The binder covers a surface formed mostly by loops near the two ends of its target, transmembrane protein 254 from Patiria miniata, along with a few helical residues. The binder is an antibody Fv, numbered sequentially along each chain.

Target: MAEGSAYASYFTLPSLPWMLNILGWFYFLVGGTAFIPHLIPYEYLGPGGTCMRLINIYFPYFAISVFVPGTFAHFLEAMYSWRLCSTKGIEGSAKVKWFLSTTIFGGASLYELVTFKSHRSAHAD

Starting design: VH: QVQLVQSGAEMKKPGASVKVSCKASGYTFTDNAIHWVRQAPGQGLEWMGWINPEIGKTNYAQKFQDWVTMTRDTSINTAYMELRLRSDDTAVYYCARLNVGRGNEKSLDWGQGTLVTVSS VL: DIQMTQSPSFLSASVGDRVTITCRASQGIDDDLAWYQQKPGKAPKLLIYAADRLKRGVPSRFGGSGSGTEFTLTISSLQPEDFATYYCQQDYTDPLTFGPGTKVEIK

In silico complex, binder last:
Amino acid sequence: MAEGSAYASYFTLPSLPWMLNILGWFYFLVGGTAFIPHLIPYEYLGPGGTCMRLINIYFPYFAISVFVPGTFAHFLEAMYSWRLCSTKGIEGSAKVKWFLSTTIFGGASLYELVTFKSHRSAHAD
Amino acid sequence: QVQLVQSGAEMKKPGASVKVSCKASGYTFTDNAIHWVRQAPGQGLEWMGWINPEIGKTNYAQKFQDWVTMTRDTSINTAYMELRLRSDDTAVYYCARLNVGRGNEKSLDWGQGTLVTVSS
Amino acid sequence: DIQMTQSPSFLSASVGDRVTITCRASQGIDDDLAWYQQKPGKAPKLLIYAADRLKRGVPSRFGGSGSGTEFTLTISSLQPEDFATYYCQQDYTDPLTFGPGTKVEIK
Repeated sequence: MAEGSAYASYFTLPSLPWMLNILGWFYFLVGGTAFIPHLIPYEYLGPGGTCMRLINIYFPYFAISVFVPGTFAHFLEAMYSWRLCSTKGIEGSAKVKWFLSTTIFGGASLYELVTFKSHRSAHAD
Repeated sequence: QVQLVQSGAEMKKPGASVKVSCKASGYTFTDNAIHWVRQAPGQGLEWMGWINPEIGKTNYAQKFQDWVTMTRDTSINTAYMELRLRSDDTAVYYCARLNVGRGNEKSLDWGQGTLVTVSS
Repeated sequence: DIQMTQSPSFLSASVGDRVTITCRASQGIDDDLAWYQQKPGKAPKLLIYAADRLKRGVPSRFGGSGSGTEFTLTISSLQPEDFATYYCQQDYTDPLTFGPGTKVEIK
């Protein structure tokens, strides 16, 4: 039986710093460099932006070689989060929220789910 | 900011039922289980059960299994506890939100309580 | 079900005293224990969660310790507003259970 049925609606996003870093570094910088480098304002993005621009010049397939497998890993982690929600008794809309959050934020989202201690239901009471 | 406001005191006879309401504000009502706990005069706290407001699932303490019904109305953010009363059911009935925070902070935020008096 | 017991049932103390209340669980509950303070006519108020973590806004004179089956609540310097009944509560499994309470009163 599912543990933590009292917690069936539990959901939390990753910490704000983690969300901003993933959105900025992985999606905006790496993803942007992979598909629309002409629109990325590298000159305003500090040393990380400069580094990424130089990498793209000398190793033009690097960004897509990181972005595509990384996105795939996010989906795999999201699939695992779906199973983990079932194990921890998380149901309904919360289960969908965990899947979507983990698809976007990967391990940062999954960490919050893994470390959550579900309330152990007394199956019979 | 979290606030649970319960219905007023009730006086009932044995065999009657009482329906105590608990209106939630300051958070998303469907995010957290609502627990019901009672306290007989001069005695300790006794857990009655919980309801998951999103899906309506309940878990009742064995003592109350055939006597209590917990429901909710998500359109008005209100949970209900209905109890078929016996002469020893005089108590203050509390609703409480089970809050779950980051780092596994688990805590109950309590309503003000509803005194139900059963006159034999 | 997990039975919770508390010791002592009553405690008489003076302002400034160090007070220790003990709670025992009938089986291991890791650190899934909370301490509540209740004054007459009022709902319980959370003091400590996860056995030893102080709720935000609770005075630092309150402290919790323990894991497994034995837990303590300590008030390092008792104040007039601390005369109340204290309950431990396990959140390890349903049904949630409370200790019978420890009444702390003025000597």

Heavy-chain loops contact the target's S5 to S15 stretch and reach S93 and E112 to K117, while light-chain loops meet target K117 to R120. All structures here are computed, and every effect on binding is a judgment from a predicted interface, not a measurement. Each design is compared with the reference, the best design so far.

## Design 1

Light-chain P95V is predicted to stabilize the complex. The proline has no lasting target contact, whereas valine rests against target S121. Nearby, light-chain Y92 trades its packing against target R120 for packing and a hydrogen bond with H119. Removing the proline ring may let the loop settle differently, so the benefit need not come from valine's own contact. This becomes the reference.

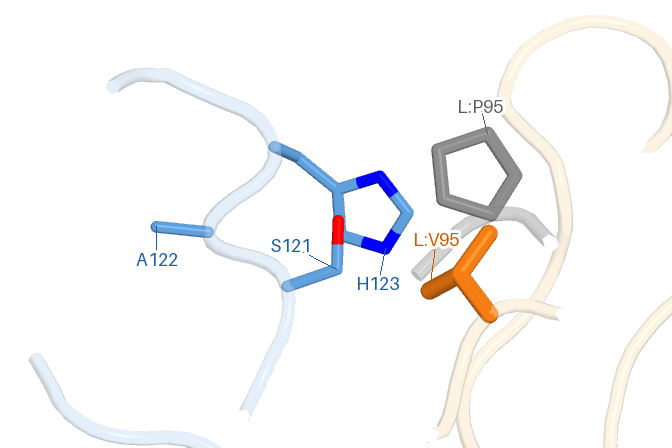
Light-chain P95V beside target S121, A122 and H123, with the old side chain gray, the new one orange and target residues blue. Dashes in these pictures mark polar contacts in a single prediction; a bond that most other predictions lack is treated as absent in the text.

## Design 2

Heavy-chain D31N+E54D+K106L with light-chain T93D comes out behind in the prediction. Heavy-chain N31 gains a hydrogen bond to target K97, but the shorter D54 loses those to target S9 and the S93 backbone, keeping only its side-chain bond to S93. Heavy-chain L106 largely withdraws from target Y7, and light-chain D93 moves from target H119 and S121 to A122. The blame cannot be divided, and the reference stays.

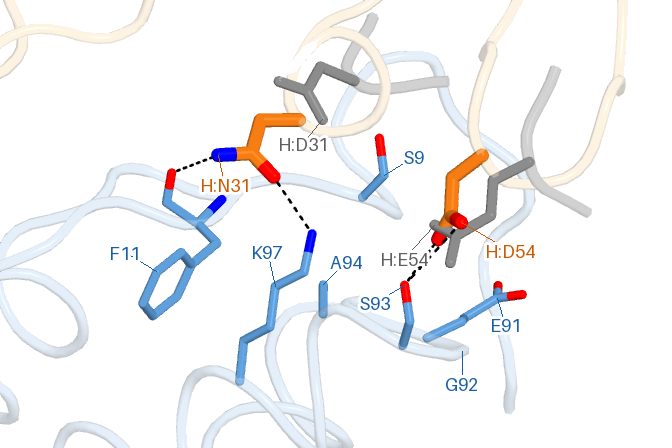
Heavy-chain E54D+D31N near target S9, S93 and K97.

## Design 3

Heavy-chain N59Q leaves the prediction about level. Asparagine lies against target H123 and hydrogen-bonds to it, while the longer glutamine only grazes target R120. The H123 contact therefore looks dispensable. The substitution is not kept.

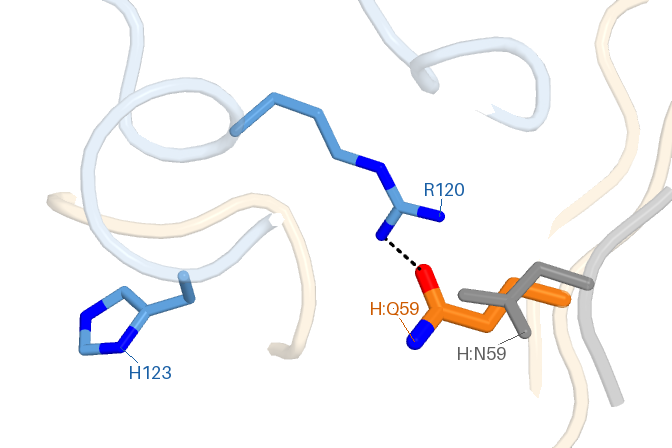
Heavy-chain N59Q with target R120 and H123.

## Design 4

Light-chain Y92L is a predicted loss. Tyrosine both packs against target H119 and hydrogen-bonds to it. Leucine, with neither ring nor hydroxyl, hardly reaches that histidine, and neighboring light-chain T93 loses its H119 contact too. The histidine seems to suit an aromatic partner with a polar tip, and Y92 stays.

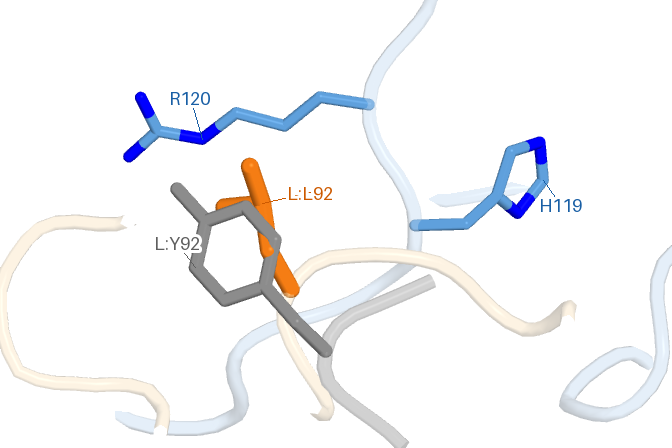
Light-chain Y92L with target H119 and R120.

## Design 5

With heavy-chain D31T, the prediction is essentially unchanged. Aspartate only brushes target S9 and K97, and threonine is similarly loose beside S9 and Y10. The negative charge apparently contributes little at this edge of the interface. The reference is retained.

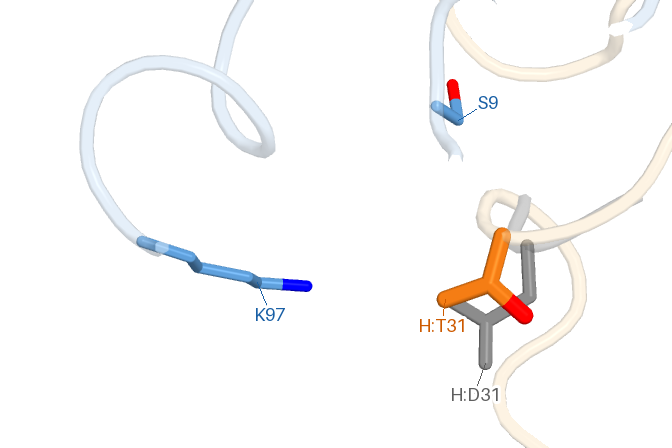
Heavy-chain D31T near target S9 and K97.

## Design 6

Heavy-chain I55S comes out ahead in the prediction. Isoleucine leans against target E91, whereas serine makes no consistent contact. Taking a bulky hydrophobic group away from a charged residue may help, though the contacts alone do not explain the gain. More contact is not always better. S55 joins the reference.

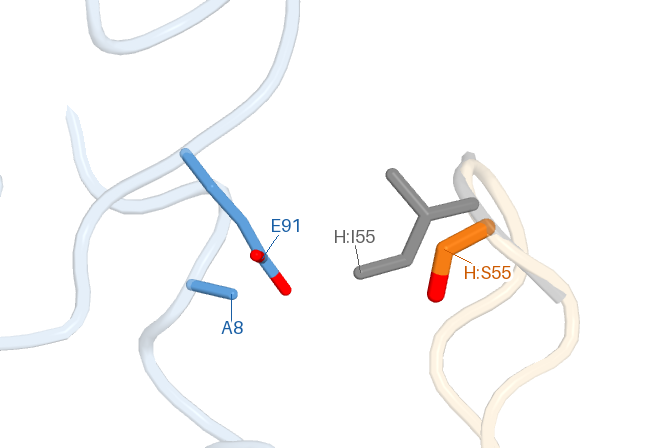
Heavy-chain I55S near target A8 and E91.

## Design 7

Heavy-chain N59Q, now on the updated reference, makes no appreciable predicted difference. Here asparagine has no stable target contact to lose, and glutamine merely skims target S121. Either amide seems acceptable, and the reference stands.

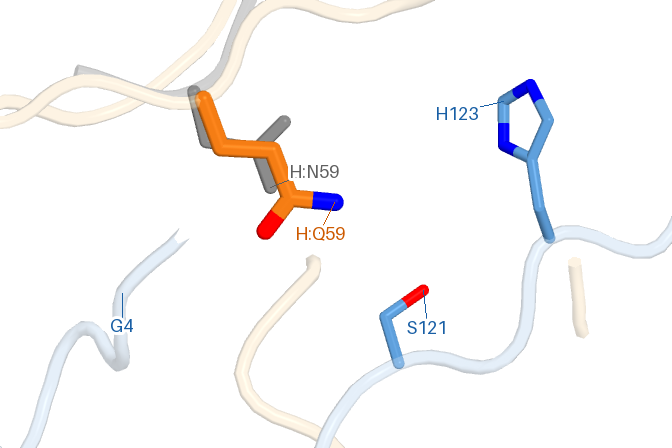
Heavy-chain N59Q with target G4, S121 and H123.

## Design 8

Heavy-chain T30V+A33Y+L98I with light-chain Y92G is predicted to destabilize the complex severely. Heavy-chain Y33 contacts target S5, A6 and A8, but heavy-chain W50 loses its packing against G4 to A6, suggesting that the new ring crowds it out. Heavy-chain position 30 loses its backbone hydrogen bond to target S9, while I98 still meets Y7. Light-chain G92 gives up the hold on target H119, as leucine did. There are several plausible causes, and none of the substitutions is kept.

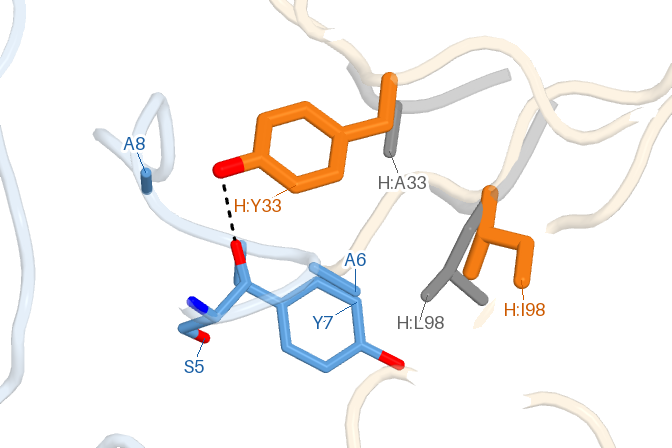
Heavy-chain A33Y+L98I beside target S5, A6, Y7 and A8.

## Design 9

Heavy-chain S107T is neutral in the prediction. Neither residue makes a lasting target contact, so the added methyl group has little to act on. Elsewhere, packing against target R120 passes from light-chain D94 to T93. The reference does not change.

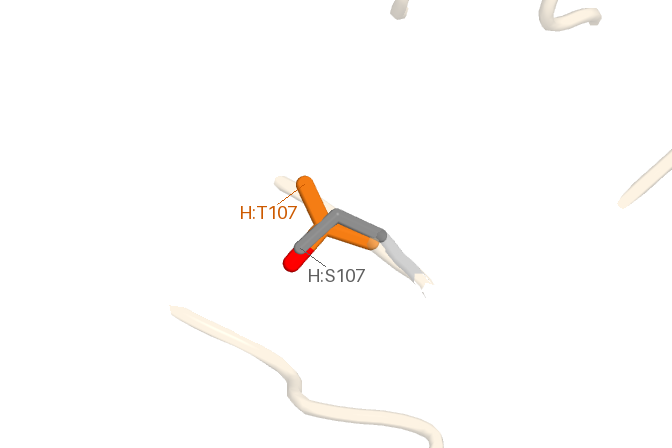
Heavy-chain S107T, with no target residue close enough to be drawn.

## Design 10

Heavy-chain N59Q+L98Y+S107T with light-chain D91N gives a predicted gain. Heavy-chain Y98 packs against target A6 where leucine met Y7, and heavy-chain K106 shifts from target Y7 to F116. Light-chain position 91 loses its backbone hydrogen bond to target Y7. Heavy-chain Q59 only brushes the target, and T107 stays clear of it.

Since N59Q and S107T were each neutral alone, L98Y or D91N is the likelier source, perhaps through repacking around target A6 and Y7. Neither is tested separately, and all four substitutions enter the reference.

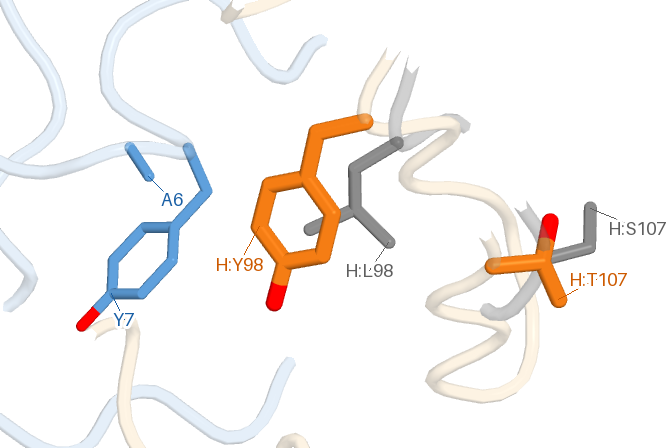
Heavy-chain L98Y+S107T with target A6 and Y7.

## Design 11

Heavy-chain V100F falls behind in the prediction. Valine sits against the aromatic target residues Y7, Y10 and F116. Phenylalanine keeps these partners and adds A6, so lost contacts do not explain the result. The site may simply fit a compact hydrophobic side chain better than a ring. V100 stays.

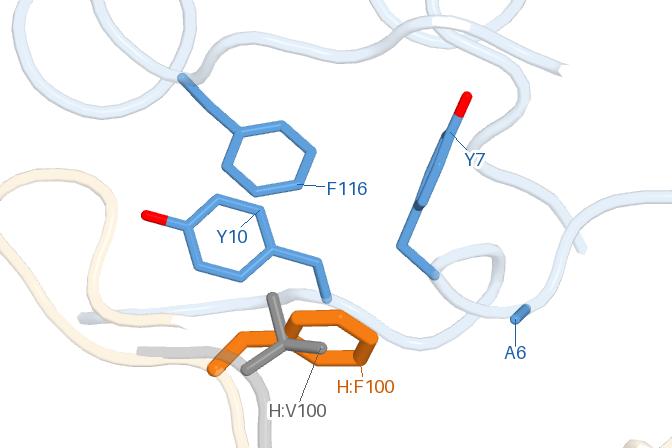
Heavy-chain V100F among target A6, Y7, Y10 and F116.

## Design 12

Light-chain T93I brings neither a predicted gain nor a loss. Threonine lies along target H119, R120 and S121, and isoleucine, also branched near the backbone, keeps H119 and R120. The hydroxyl seems unnecessary, but extra hydrophobic bulk earns nothing. The reference holds.

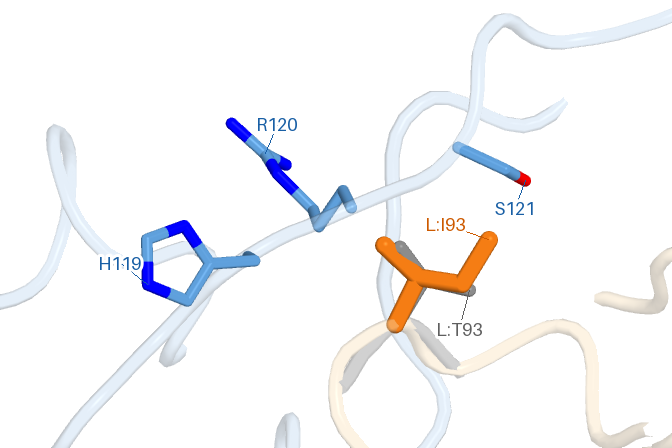
Light-chain T93I against target H119, R120 and S121.

## Design 13

Heavy-chain E54D+Q59N+K106L with light-chain T93S comes out far behind in the prediction. Heavy-chain D54 loses the hydrogen bonds to target S9 and S93, and L106 loses both the F116 packing and the hydrogen bond to the K117 backbone. Light-chain S93 only grazes the target, while heavy-chain N59 regains target H123.

E54D and K106L also appear together in Design 2, which suggests that a long polar side chain matters at one or both positions. The reference is kept.

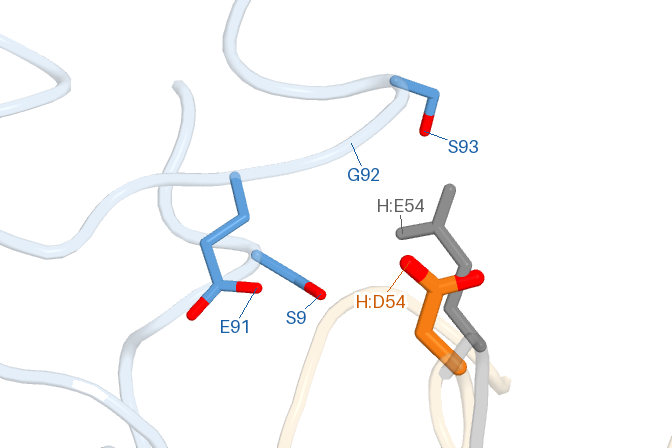
Heavy-chain E54D near target S9, E91, G92 and S93.

## Design 14

For light-chain T93E, the prediction is roughly even. Glutamate keeps threonine's contact with target S121 but leaves H119 and R120, forming no salt bridge with the arginine. Light-chain D94 gains a hydrogen bond to the target S121 backbone, while heavy-chain N104 loses its bonds to the T115 and K117 backbone. These changes may offset each other, and T93 stays.

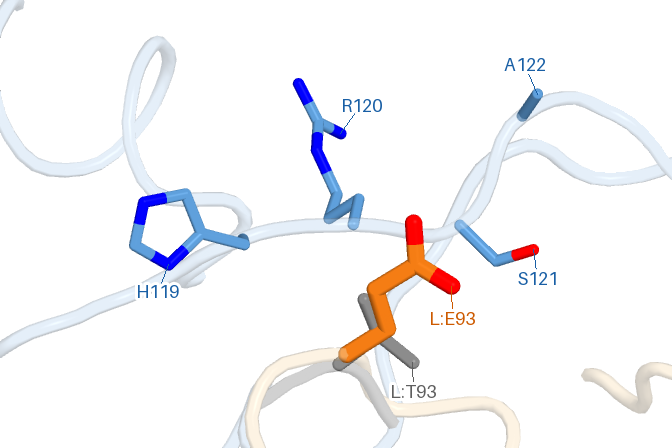
Light-chain T93E with target H119, R120, S121 and A122.

## Design 15

Heavy-chain S55F with light-chain D30S+Y92F+D94Q produces a large predicted loss, and the binder shifts on the target. Heavy-chain F55 puts hydrophobic bulk back against target E91 and also meets A8 and G92. In the light chain, S30 gives up a salt bridge to target K117, F92 scarcely meets H119, and Q94 adds a hydrogen bond to the G4 backbone but leaves Y7.

The result agrees with earlier trends at heavy-chain 55 and light-chain 92, although no single cause is isolated. The reference remains.

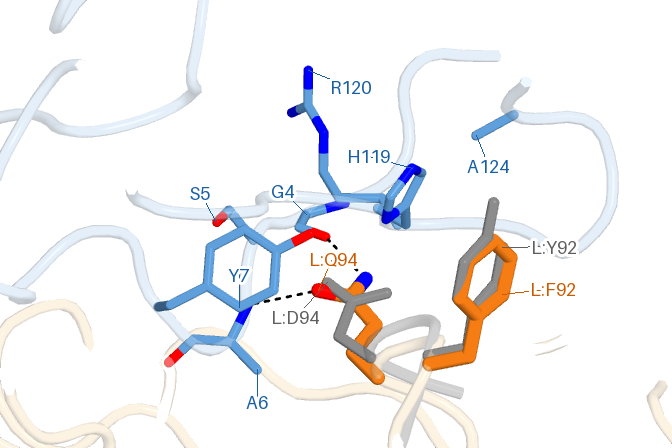
Light-chain D94Q+Y92F with target G4, A6, Y7, H119 and R120.

## Design 16

Light-chain D31E ends up level with the reference in the prediction. Aspartate forms a salt bridge with target K117, which the longer glutamate only skims. Light-chain D30 and D32 also pair with that lysine and may cushion the change. The substitution is not adopted.

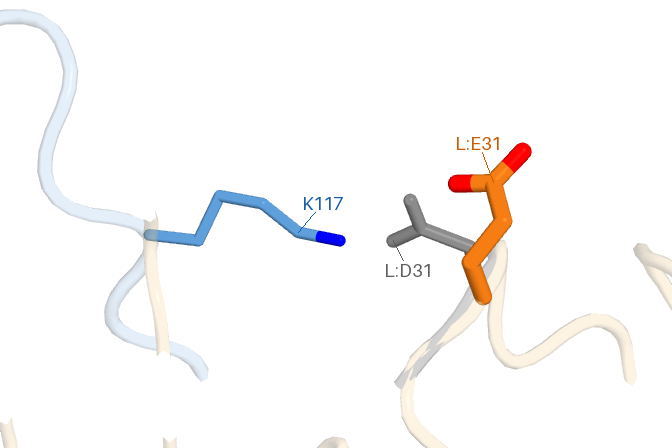
Light-chain D31E beside target K117.

## The final design

Design 10 is the overall best, carrying heavy-chain I55S+N59Q+L98Y+S107T and light-chain D91N+P95V. It comes out far ahead of the start in the prediction, with moderate confidence in its modelled interface.

Final design: VH: QVQLVQSGAEMKKPGASVKVSCKASGYTFTDNAIHWVRQAPGQGLEWMGWINPESGKTQYAQKFQDWVTMTRDTSINTAYMELRLRSDDTAVYYCARYNVGRGNEKTLDWGQGTLVTVSS VL: DIQMTQSPSFLSASVGDRVTITCRASQGIDDDLAWYQQKPGKAPKLLIYAADRLKRGVPSRFGGSGSGTEFTLTISSLQPEDFATYYCQQNYTDVLTFGPGTKVEIK

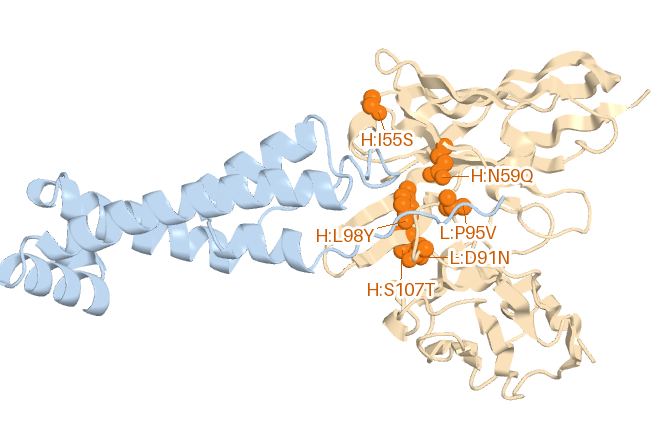
The whole final complex, with the target pale blue, the binder pale orange and side chains that differ from the start as orange spheres.

## What this target wants

Around the target's N-terminal loop, the predictions favor well-fitted packing: compact heavy-chain V100 against target Y7, Y10 and F116, and heavy-chain W50 and Y98 against A6, with small A33 alongside. Long polar heavy-chain residues supply further links, E54 to target S9 and S93, R102 to E112, and N104 and K106 to the backbone around K117. Apart from V100, these preferences rest on contacts or combined substitutions.

In the light chain, the predictions favor Y92 against target H119, valine over proline at 95, and acidic residues at 30 to 32 facing target K117. Heavy-chain 55 does best with a small polar serine. Heavy-chain 31, 59 and 107 and light-chain 31 and 93 tolerate the single substitutions tried.

The predictions argue against phenylalanine at heavy-chain 100, hydrophobic bulk beside target E91 and replacing light-chain Y92. More tentatively, they discourage enlarging heavy-chain A33 or combining heavy-chain E54D with K106L.